The target was a bacterial DUF4351 domain-containing protein, possibly a single domain of it. The site was a largely helical surface on which hydrophobic residues lay among acidic and basic side chains.

Target sequence: MRYVTSVERIGYARGHQEGLAEGWRVEAVALVRKLLQRRVGMLPPVLDQRLEALSVDEFEALSEALLDFSALGDLEQWLAQP

Starting antibody Fv, heavy chain (HC) and light chain (LC): VH: QVQLQESGPGLVKPSETLSLTCTVSGGSISNVLEFWGWIRQPPGKGLEWIGSILYTGDTFYNPSLKSRVTISVDTSKNQFSLKMNSMTAADTAVYYCARALFYKVEEVGYYVGVLFDYWGQGTLVTVSS VL: QSALTQPPSVSGAPGQRVAISCTGSSANIGAGYYVHWYQQLPRTAPKLLIYGGIYRPSGVPDRFSGSQSGTSASLVITGLQPEDEADYFCQSFDSSTPQYVFGTGTKVTVL

In silico complex, binder last:
């Protein structure tokens, strides 16, 4: 078991990262929403809500895939994949 | 290494349109999550983001300037451009182009948002009769 | 009137510590958006100095450090050097407008 000083420094770094982790999602979702809306139009609330739950991997994959979207169905189909 | 260079006239008459071009070298402009931005700085004052563009043509504008700003991209020339209508003396500033990168910190595996990591040298644009 | 407010100037003697605040709101820093810092030496373009609130790009000395909490952020320079005399700007995203915003800027003077 590491002593308090080392744990506190590790905990501070983790706490800083975790406290700011929500910021990446909010900015990423805003970006993806804007790019999607220009390609498929206004998003229904249920799909818009689904964007709020994107993982890092999903964000990266969607950012590549959305460039080829032309209709809302393309987004729906993409989101339905496992 | 990515480098950016602004080009365009240094003097613009009131009510006319500013037209600037940024040439990107040492890297491709055609990358997802790499946006290409314009930022201005009036002499002795702070920085103001004007807008950014993705290589696909998707634009993002400062709402206060949107009505008179157009940003465009020419991927075949690895360039992007700024047009700003209805210039006034208040628009006198150094204009920078910059890469607006949506950046992932590899050590921790998550994004820290958009930052401006490469800047051109800037070009002074004076609005005068 | 930027959404991110900084003191207009700070000063210190060589070797001293100076701190620059960046005060935002619940629409930007307080919503969890990261803060980035830029150094602008006289008559030059800004250069990225700190990103993601706490990280240094390669080549930035470790006497520069950042932190971010609540609705504000801070840039600290320890061991102040004459070459640190420059303007410093914070930058983040403001969701209420929406737009990318730079702080009002702080001139660091080395005495």
């Amino acid at each position: 078991m590491r002593y308090v000083t080392s744990v506190e420094r590790i905990g501070y770094a983790r706490g800083h990262q975790e406290g700011l982790a929500e910021g990446w999602r909010v900015e990423a979702v805003a970006l993806v929403r804007k790019l999607l809306q220009r390609r498929v139009g206004m998003l229904p609330p249920v799909l818009d809500q689904r964007l709020e739950a994107l993982s890092v991997d999903e964000f990266e994959a969607l950012s590549e895939a959305l460039l080829d979207f032309s209709a809302l169905g393309d987004l729906e189909q993409w989101l339905a994949q496992p | 290494q990515v480098q950016l260079q602004e080009s365009g006239p240094g003097l613009v008459k009131p009510s006319e349109t500013l037209s600037l071009t940024c040439t990107v070298s040492g890297g491709s402009i055609s990358n997802v999550l790499e946006f290409w931005g314009w930022i201005r700085q009036p002499p002795g004052k702070g920085l103001e983001w004007i807008g950014s563009i993705l290589y696909t043509g998707d634009t993002f504008y400062n709402p206060s300037l949107k009505s008179r700003v157009t940003i465009s991209v020419d991927t075949s020339k690895n360039q992007f451009s700024l047009k700003m209508n209805s210039m006034t003396a208040a628009d006198t500033a150094v204009y920078y182009c910059a890469r607006a990168l949506f950046y992932k910190v590899e050590e921790v595996g998550y994004y820290v948002g958009v930052l401006f990591d490469y800047w051109g040298q800037g070009t002074l644009v004076t609005v005068s009769s | 009137q930027s959404a991110l407010t900084q003191p207009p100037s700070v000063s210190g003697a060589p070797g001293q510590r100076v701190a620059i605040s960046c005060t935002g709101s619940s629409a930007n820093i307080g919503a969890g958006y990261y803060v980035h810092w830029y150094q602008q030496l006289p008559r030059t373009a800004p250069k990225l100095l700190i990103y993601g609130g706490i990280y240094r790009p390669s080549g930035v000395p470790d006497r520069f450090s950042g932190s971010q909490s609540g609705t504000s952020a801070s840039l600290v320079i320890t061991g102040l050097q004459p070459e640190d005399e420059a303007d410093y700007f914070c930058q983040s995203f403001d969701s209420s407008t929406p737009q990318y915003v730079f702080g009002t800027g702080t001139k660091v003077t080395v005495l």

Numbering ran sequentially along each chain, and residues labelled HC or LC belong to the antibody. All structures were predicted, and each outcome came from comparing computed interface scores rather than from measurement. Each candidate was made from the best design at that point, called the parent sequence, which was replaced only when a candidate ranked better.

## Candidate 1: HC Asp58Gln

HC Asp58Gln, in CDR-H2, ranked worse than the parent sequence. The aspartate had rested against target Leu35 and formed salt bridges with Arg38 and Arg39. The variant could not be placed reliably, but neutral glutamine probably made a poorer partner for this basic patch.

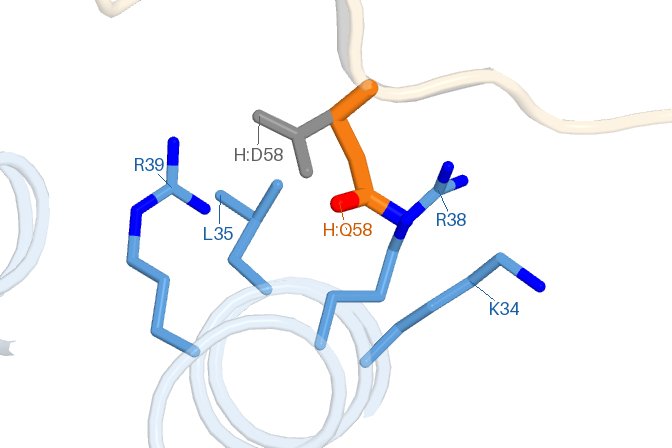
HC Asp58Gln overlaid on the parent pose, with the old side chain gray, the new one orange, and target Lys34, Leu35, Arg38 and Arg39 blue. Only one of the repeated predictions is pictured each time, with dashes for its possible hydrogen bonds; the text counts only contacts that most of the models share.

## Candidate 2: LC Gly52Ser and Gly53Val

Together, LC Gly52Ser and LC Gly53Val in CDR-L2 underperformed in silico. LC Gly52 had only grazed target Leu20, and LC Gly53 had no consistent partner. The new pose was uncertain. Added side chains may have crowded or strained the loop, though neither mutation was tested alone.

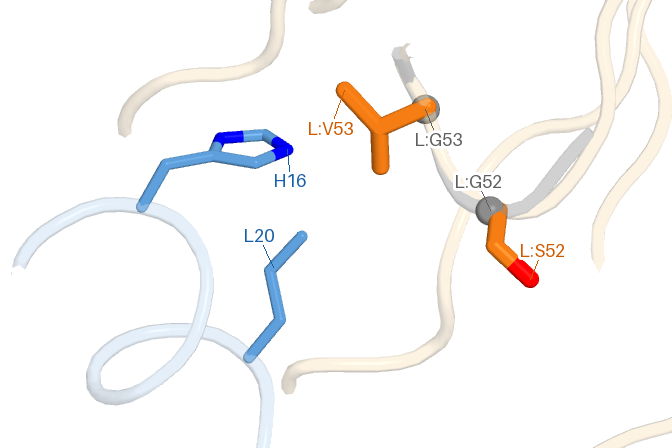
LC Gly52Ser and Gly53Val overlaid on the parent pose, with target His16 and Leu20.

## Candidate 3: HC Gly113Arg

The CDR-H3 mutation HC Gly113Arg was inferior by the score. Glycine had made marginal contact with target Glu27, and no dependable arrangement emerged for arginine. Despite its complementary charge, the long side chain may have lacked room.

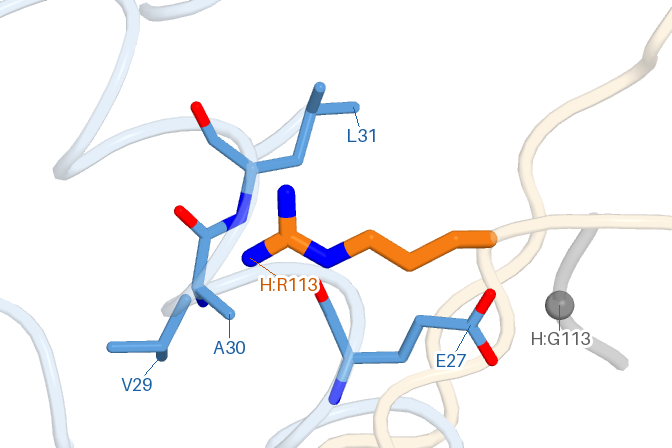
HC Gly113Arg overlaid on the parent pose, with target Glu27, Val29, Ala30 and Leu31.

## Candidate 4: LC Tyr34Ile

With LC Tyr34Ile in CDR-L1, the design ranked worse. Tyrosine had lain against target Leu20 and Trp24 and hydrogen-bonded to the Leu20 backbone. Isoleucine's contacts could not be assigned, but its shorter, branched shape plausibly covered this surface less well than a ring.

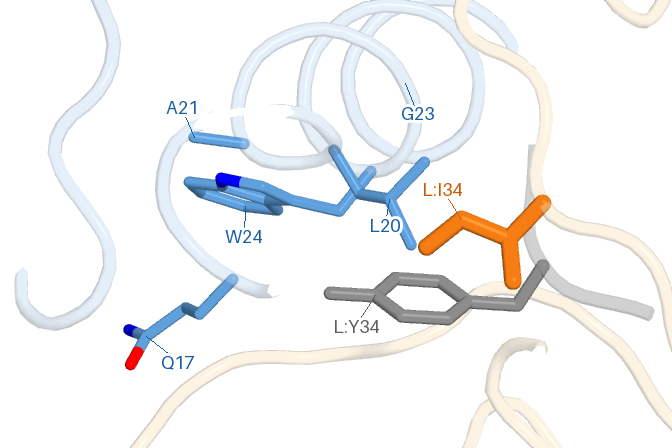
LC Tyr34Ile with target Leu20, Gly23 and Trp24.

## Candidate 5: HC Val114His

HC Val114His, in CDR-H3, underperformed the parent sequence in silico. Valine had made a backbone hydrogen bond to target Glu27, which histidine could in principle have kept. The bulkier side chain may have displaced the loop, although the modelled complex was too uncertain to show this.

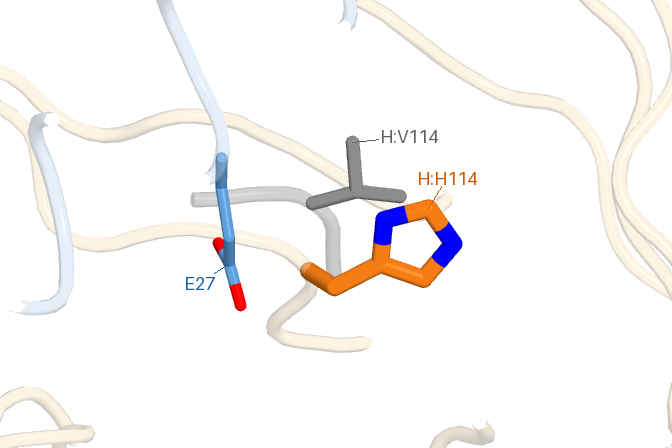
HC Val114His with target Glu27.

## Candidate 6: HC Gly109Val and LC Ile54Asp

Combining HC Gly109Val in CDR-H3 with LC Ile54Asp in CDR-L2 gave a worse rank. The glycine had just brushed target Val56, the isoleucine had no persistent contact, and the variant lacked a trustworthy pose. The contacts therefore did not explain the decline.

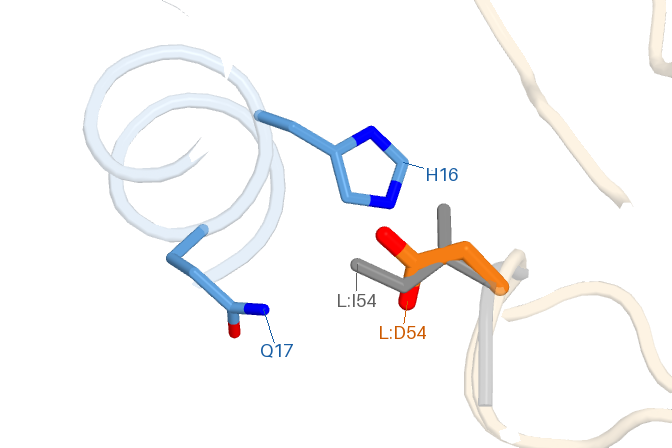
LC Ile54Asp overlaid on the parent pose, with target His16 and Gln17.

## Candidate 7: HC Tyr111Trp

By the score, HC Tyr111Trp in CDR-H3 was inferior to the parent sequence. Tyrosine had nestled among target Trp24, Val56, Phe59 and Glu60, hydrogen-bonding to the last. Tryptophan was not positioned with confidence. Its wider ring and lack of a hydroxyl probably suited this environment less well.

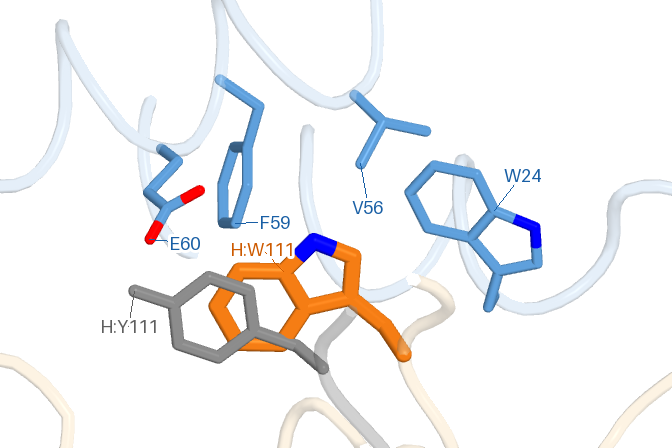
HC Tyr111Trp with target Trp24, Val56, Phe59 and Glu60.

## Candidate 8: HC Lys104Trp and LC Tyr34Trp

A candidate carrying HC Lys104Trp in CDR-H3 and LC Tyr34Trp in CDR-L1 underperformed in silico. The former removed the charge behind a salt bridge to target Glu60, while the latter enlarged the ring beside target Leu20 and Trp24. The resulting geometry was unclear, and either mutation could have been responsible.

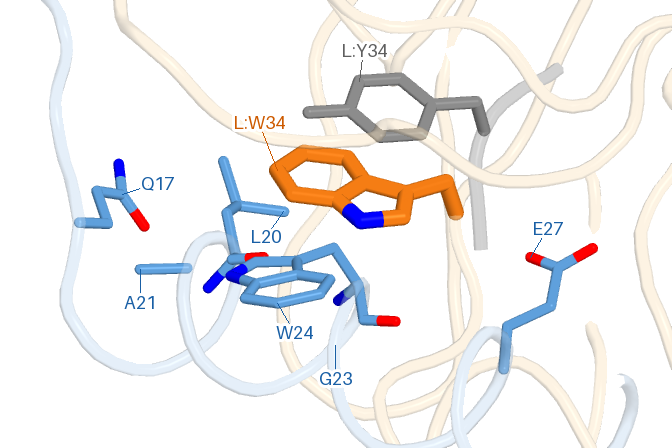
LC Tyr34Trp with target Leu20, Gly23, Trp24 and Glu27.

## Candidate 9: HC Leu33Val and Gly57Arg

HC Leu33Val in CDR-H1, paired with HC Gly57Arg in CDR-H2, ranked worse. Leucine had leaned on target Phe59, whereas the glycine had no regular target partner. Valine may have been too short, or arginine may have disturbed its loop, but no reliable pose was available to examine either idea.

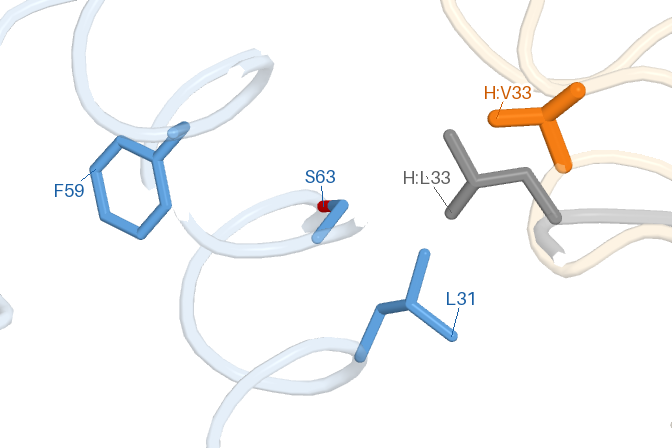
HC Leu33Val with target Leu31, Phe59 and Ser63.

## Candidate 10: LC Ile54Leu

LC Ile54Leu, in CDR-L2, ranked better and became the parent sequence. Neither residue touched the target consistently in this comparison, so the contacts left the gain unexplained. The mutation preserved size and hydrophobicity while moving the side-chain branch away from the backbone.

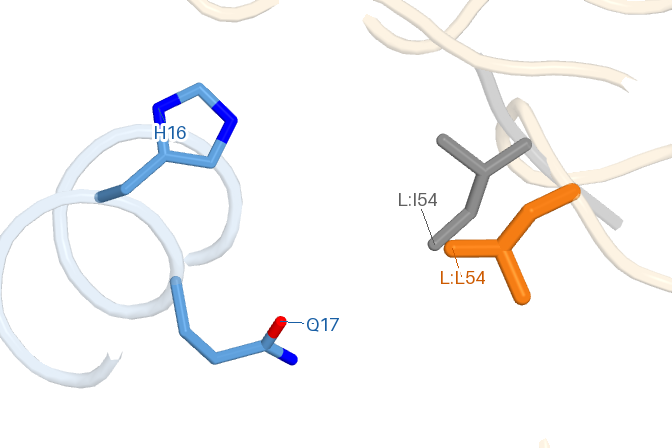
LC Ile54Leu with target His16 and Gln17.

## Candidate 11: HC Phe35Val

The CDR-H1 mutation HC Phe35Val was far inferior by the score. Phenylalanine had pressed against target Leu31, and the variant could not be confidently placed. The much smaller valine probably left a gap at this hydrophobic contact or gave less support to neighbouring antibody loops.

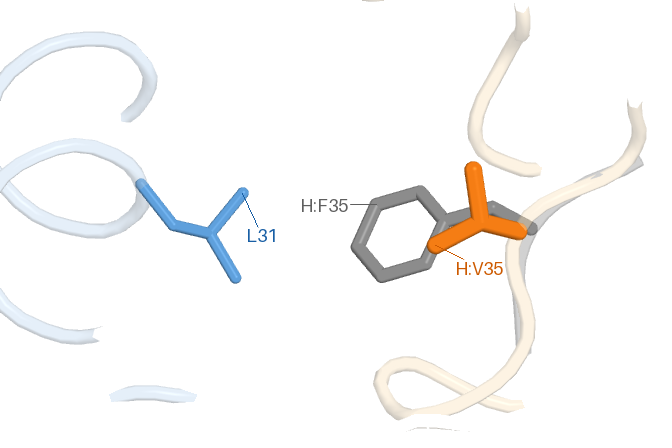
HC Phe35Val overlaid on the parent pose, with target Leu31.

## Candidate 12: LC Tyr34Phe and Pro98Glu

Together, LC Tyr34Phe in CDR-L1 and LC Pro98Glu in CDR-L3 outperformed the parent sequence in silico by a wide margin, and both were carried forward. In the parent, the tyrosine had contacted target Leu20 and hydrogen-bonded to its backbone. Phenylalanine gave up that bond but lay across target Leu20, Gly23 and Trp24, suggesting that the ring mattered more than the hydroxyl.

Where proline had made no lasting contact, LC Glu98 formed a salt bridge with target Lys34. HC Phe60 also gained contact with target Arg38. Both ring packing and charge pairing may have helped, but their contributions were not separated.

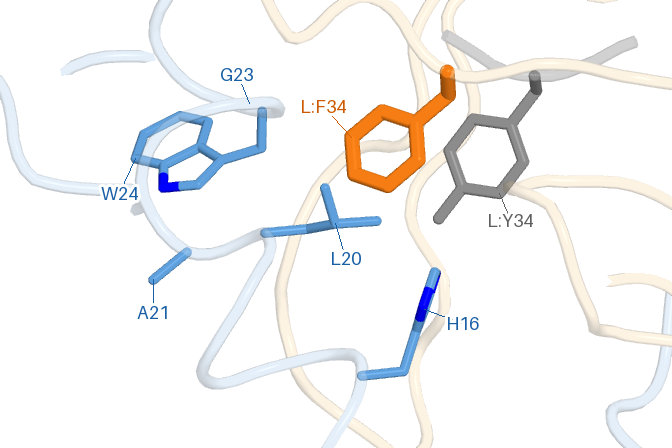
LC Tyr34Phe with target Leu20, Gly23 and Trp24.

## Candidate 13: LC Tyr33His

With LC Tyr33His in CDR-L1, the design was superior by the score and became the parent sequence. Histidine kept the tyrosine's contacts with target Val26 and Glu27 and added a hydrogen bond to Glu27, which LC Phe93 now also touched. The smaller ring may have placed a donor more favorably for this acidic residue.

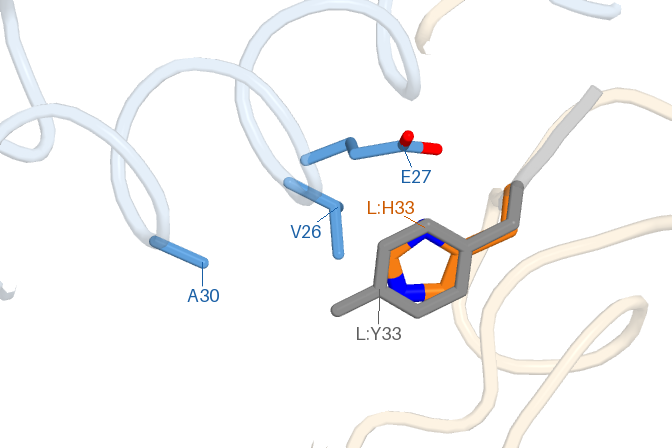
LC Tyr33His with target Val26, Glu27 and Ala30.

## Candidate 14: HC Val108Thr

HC Val108Thr, in CDR-H3, ranked about level with the parent sequence and was not retained. Threonine preserved valine's contact with target Gln17 and also reached Leu20. The two side chains have similar shapes, which probably explained why the exchange was tolerated.

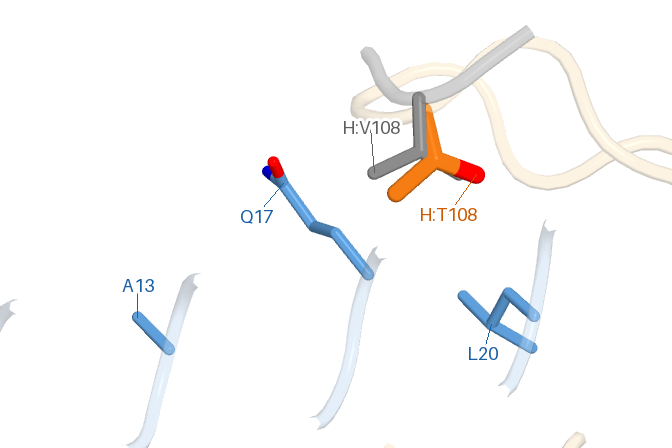
HC Val108Thr with target Ala13, Gln17 and Leu20.

## Candidate 15: HC Tyr103Leu

The CDR-H3 mutation HC Tyr103Leu was comparable by the score, leaving the parent sequence in place. Tyrosine had only skimmed target Met1 and Tyr3, and leucine remained in faint contact with Tyr3. The ring appeared to contribute little at this peripheral position.

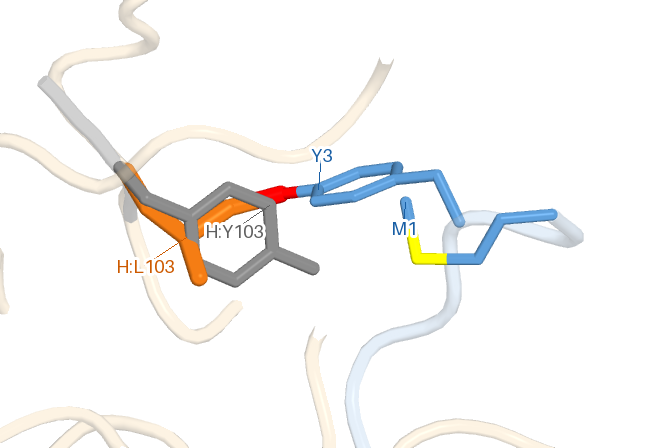
HC Tyr103Leu with target Met1 and Tyr3.

## Final design

The best design was candidate 13, which carried LC Tyr33His, Tyr34Phe, Ile54Leu and Pro98Glu with an unchanged HC.

Final sequence: VH: QVQLQESGPGLVKPSETLSLTCTVSGGSISNVLEFWGWIRQPPGKGLEWIGSILYTGDTFYNPSLKSRVTISVDTSKNQFSLKMNSMTAADTAVYYCARALFYKVEEVGYYVGVLFDYWGQGTLVTVSS VL: QSALTQPPSVSGAPGQRVAISCTGSSANIGAGHFVHWYQQLPRTAPKLLIYGGLYRPSGVPDRFSGSQSGTSASLVITGLQPEDEADYFCQSFDSSTEQYVFGTGTKVTVL

It ranked far better than the starting design, and its interface was predicted with confidence. In this complex LC Leu54 lay against target Tyr12 and His16, although those contacts had not been established when the mutation was introduced.

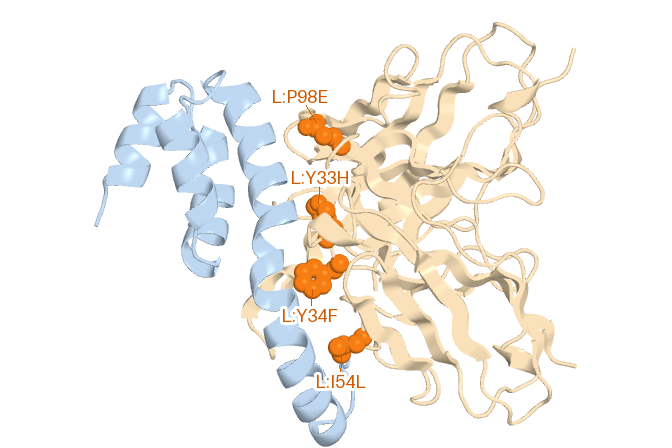
The final complex, with the target pale blue, the antibody pale orange and the mutated side chains as orange spheres.

## What the target wanted from a binder

The predictions favored closely fitted aromatic rings over the target's hydrophobic surface: HC Phe35 on Leu31, HC Tyr111 among Trp24, Val56, Phe59 and Glu60, and LC Phe34 across Leu20, Gly23 and Trp24. HC Phe60 and HC Phe102 also covered target Leu31 but were never varied. Leucine served at HC 33, beside target Phe59, and was preferred to isoleucine at LC 54.

Around these contacts, the predictions favored complementary polar groups. Acidic HC Asp58 faced target Arg38 and Arg39, LC Glu98 faced target Lys34, and basic HC Lys104 faced target Glu60. Target Glu27 took hydrogen bonds from LC His33 and the backbone of HC Val114.

The predictions argued against replacing the rings at HC 35 or LC 34 with branched aliphatic side chains, neutralizing HC Asp58, or enlarging HC Tyr111 or HC Val114. Every candidate that replaced a loop glycine also ranked worse, though only HC Gly113Arg was tested alone.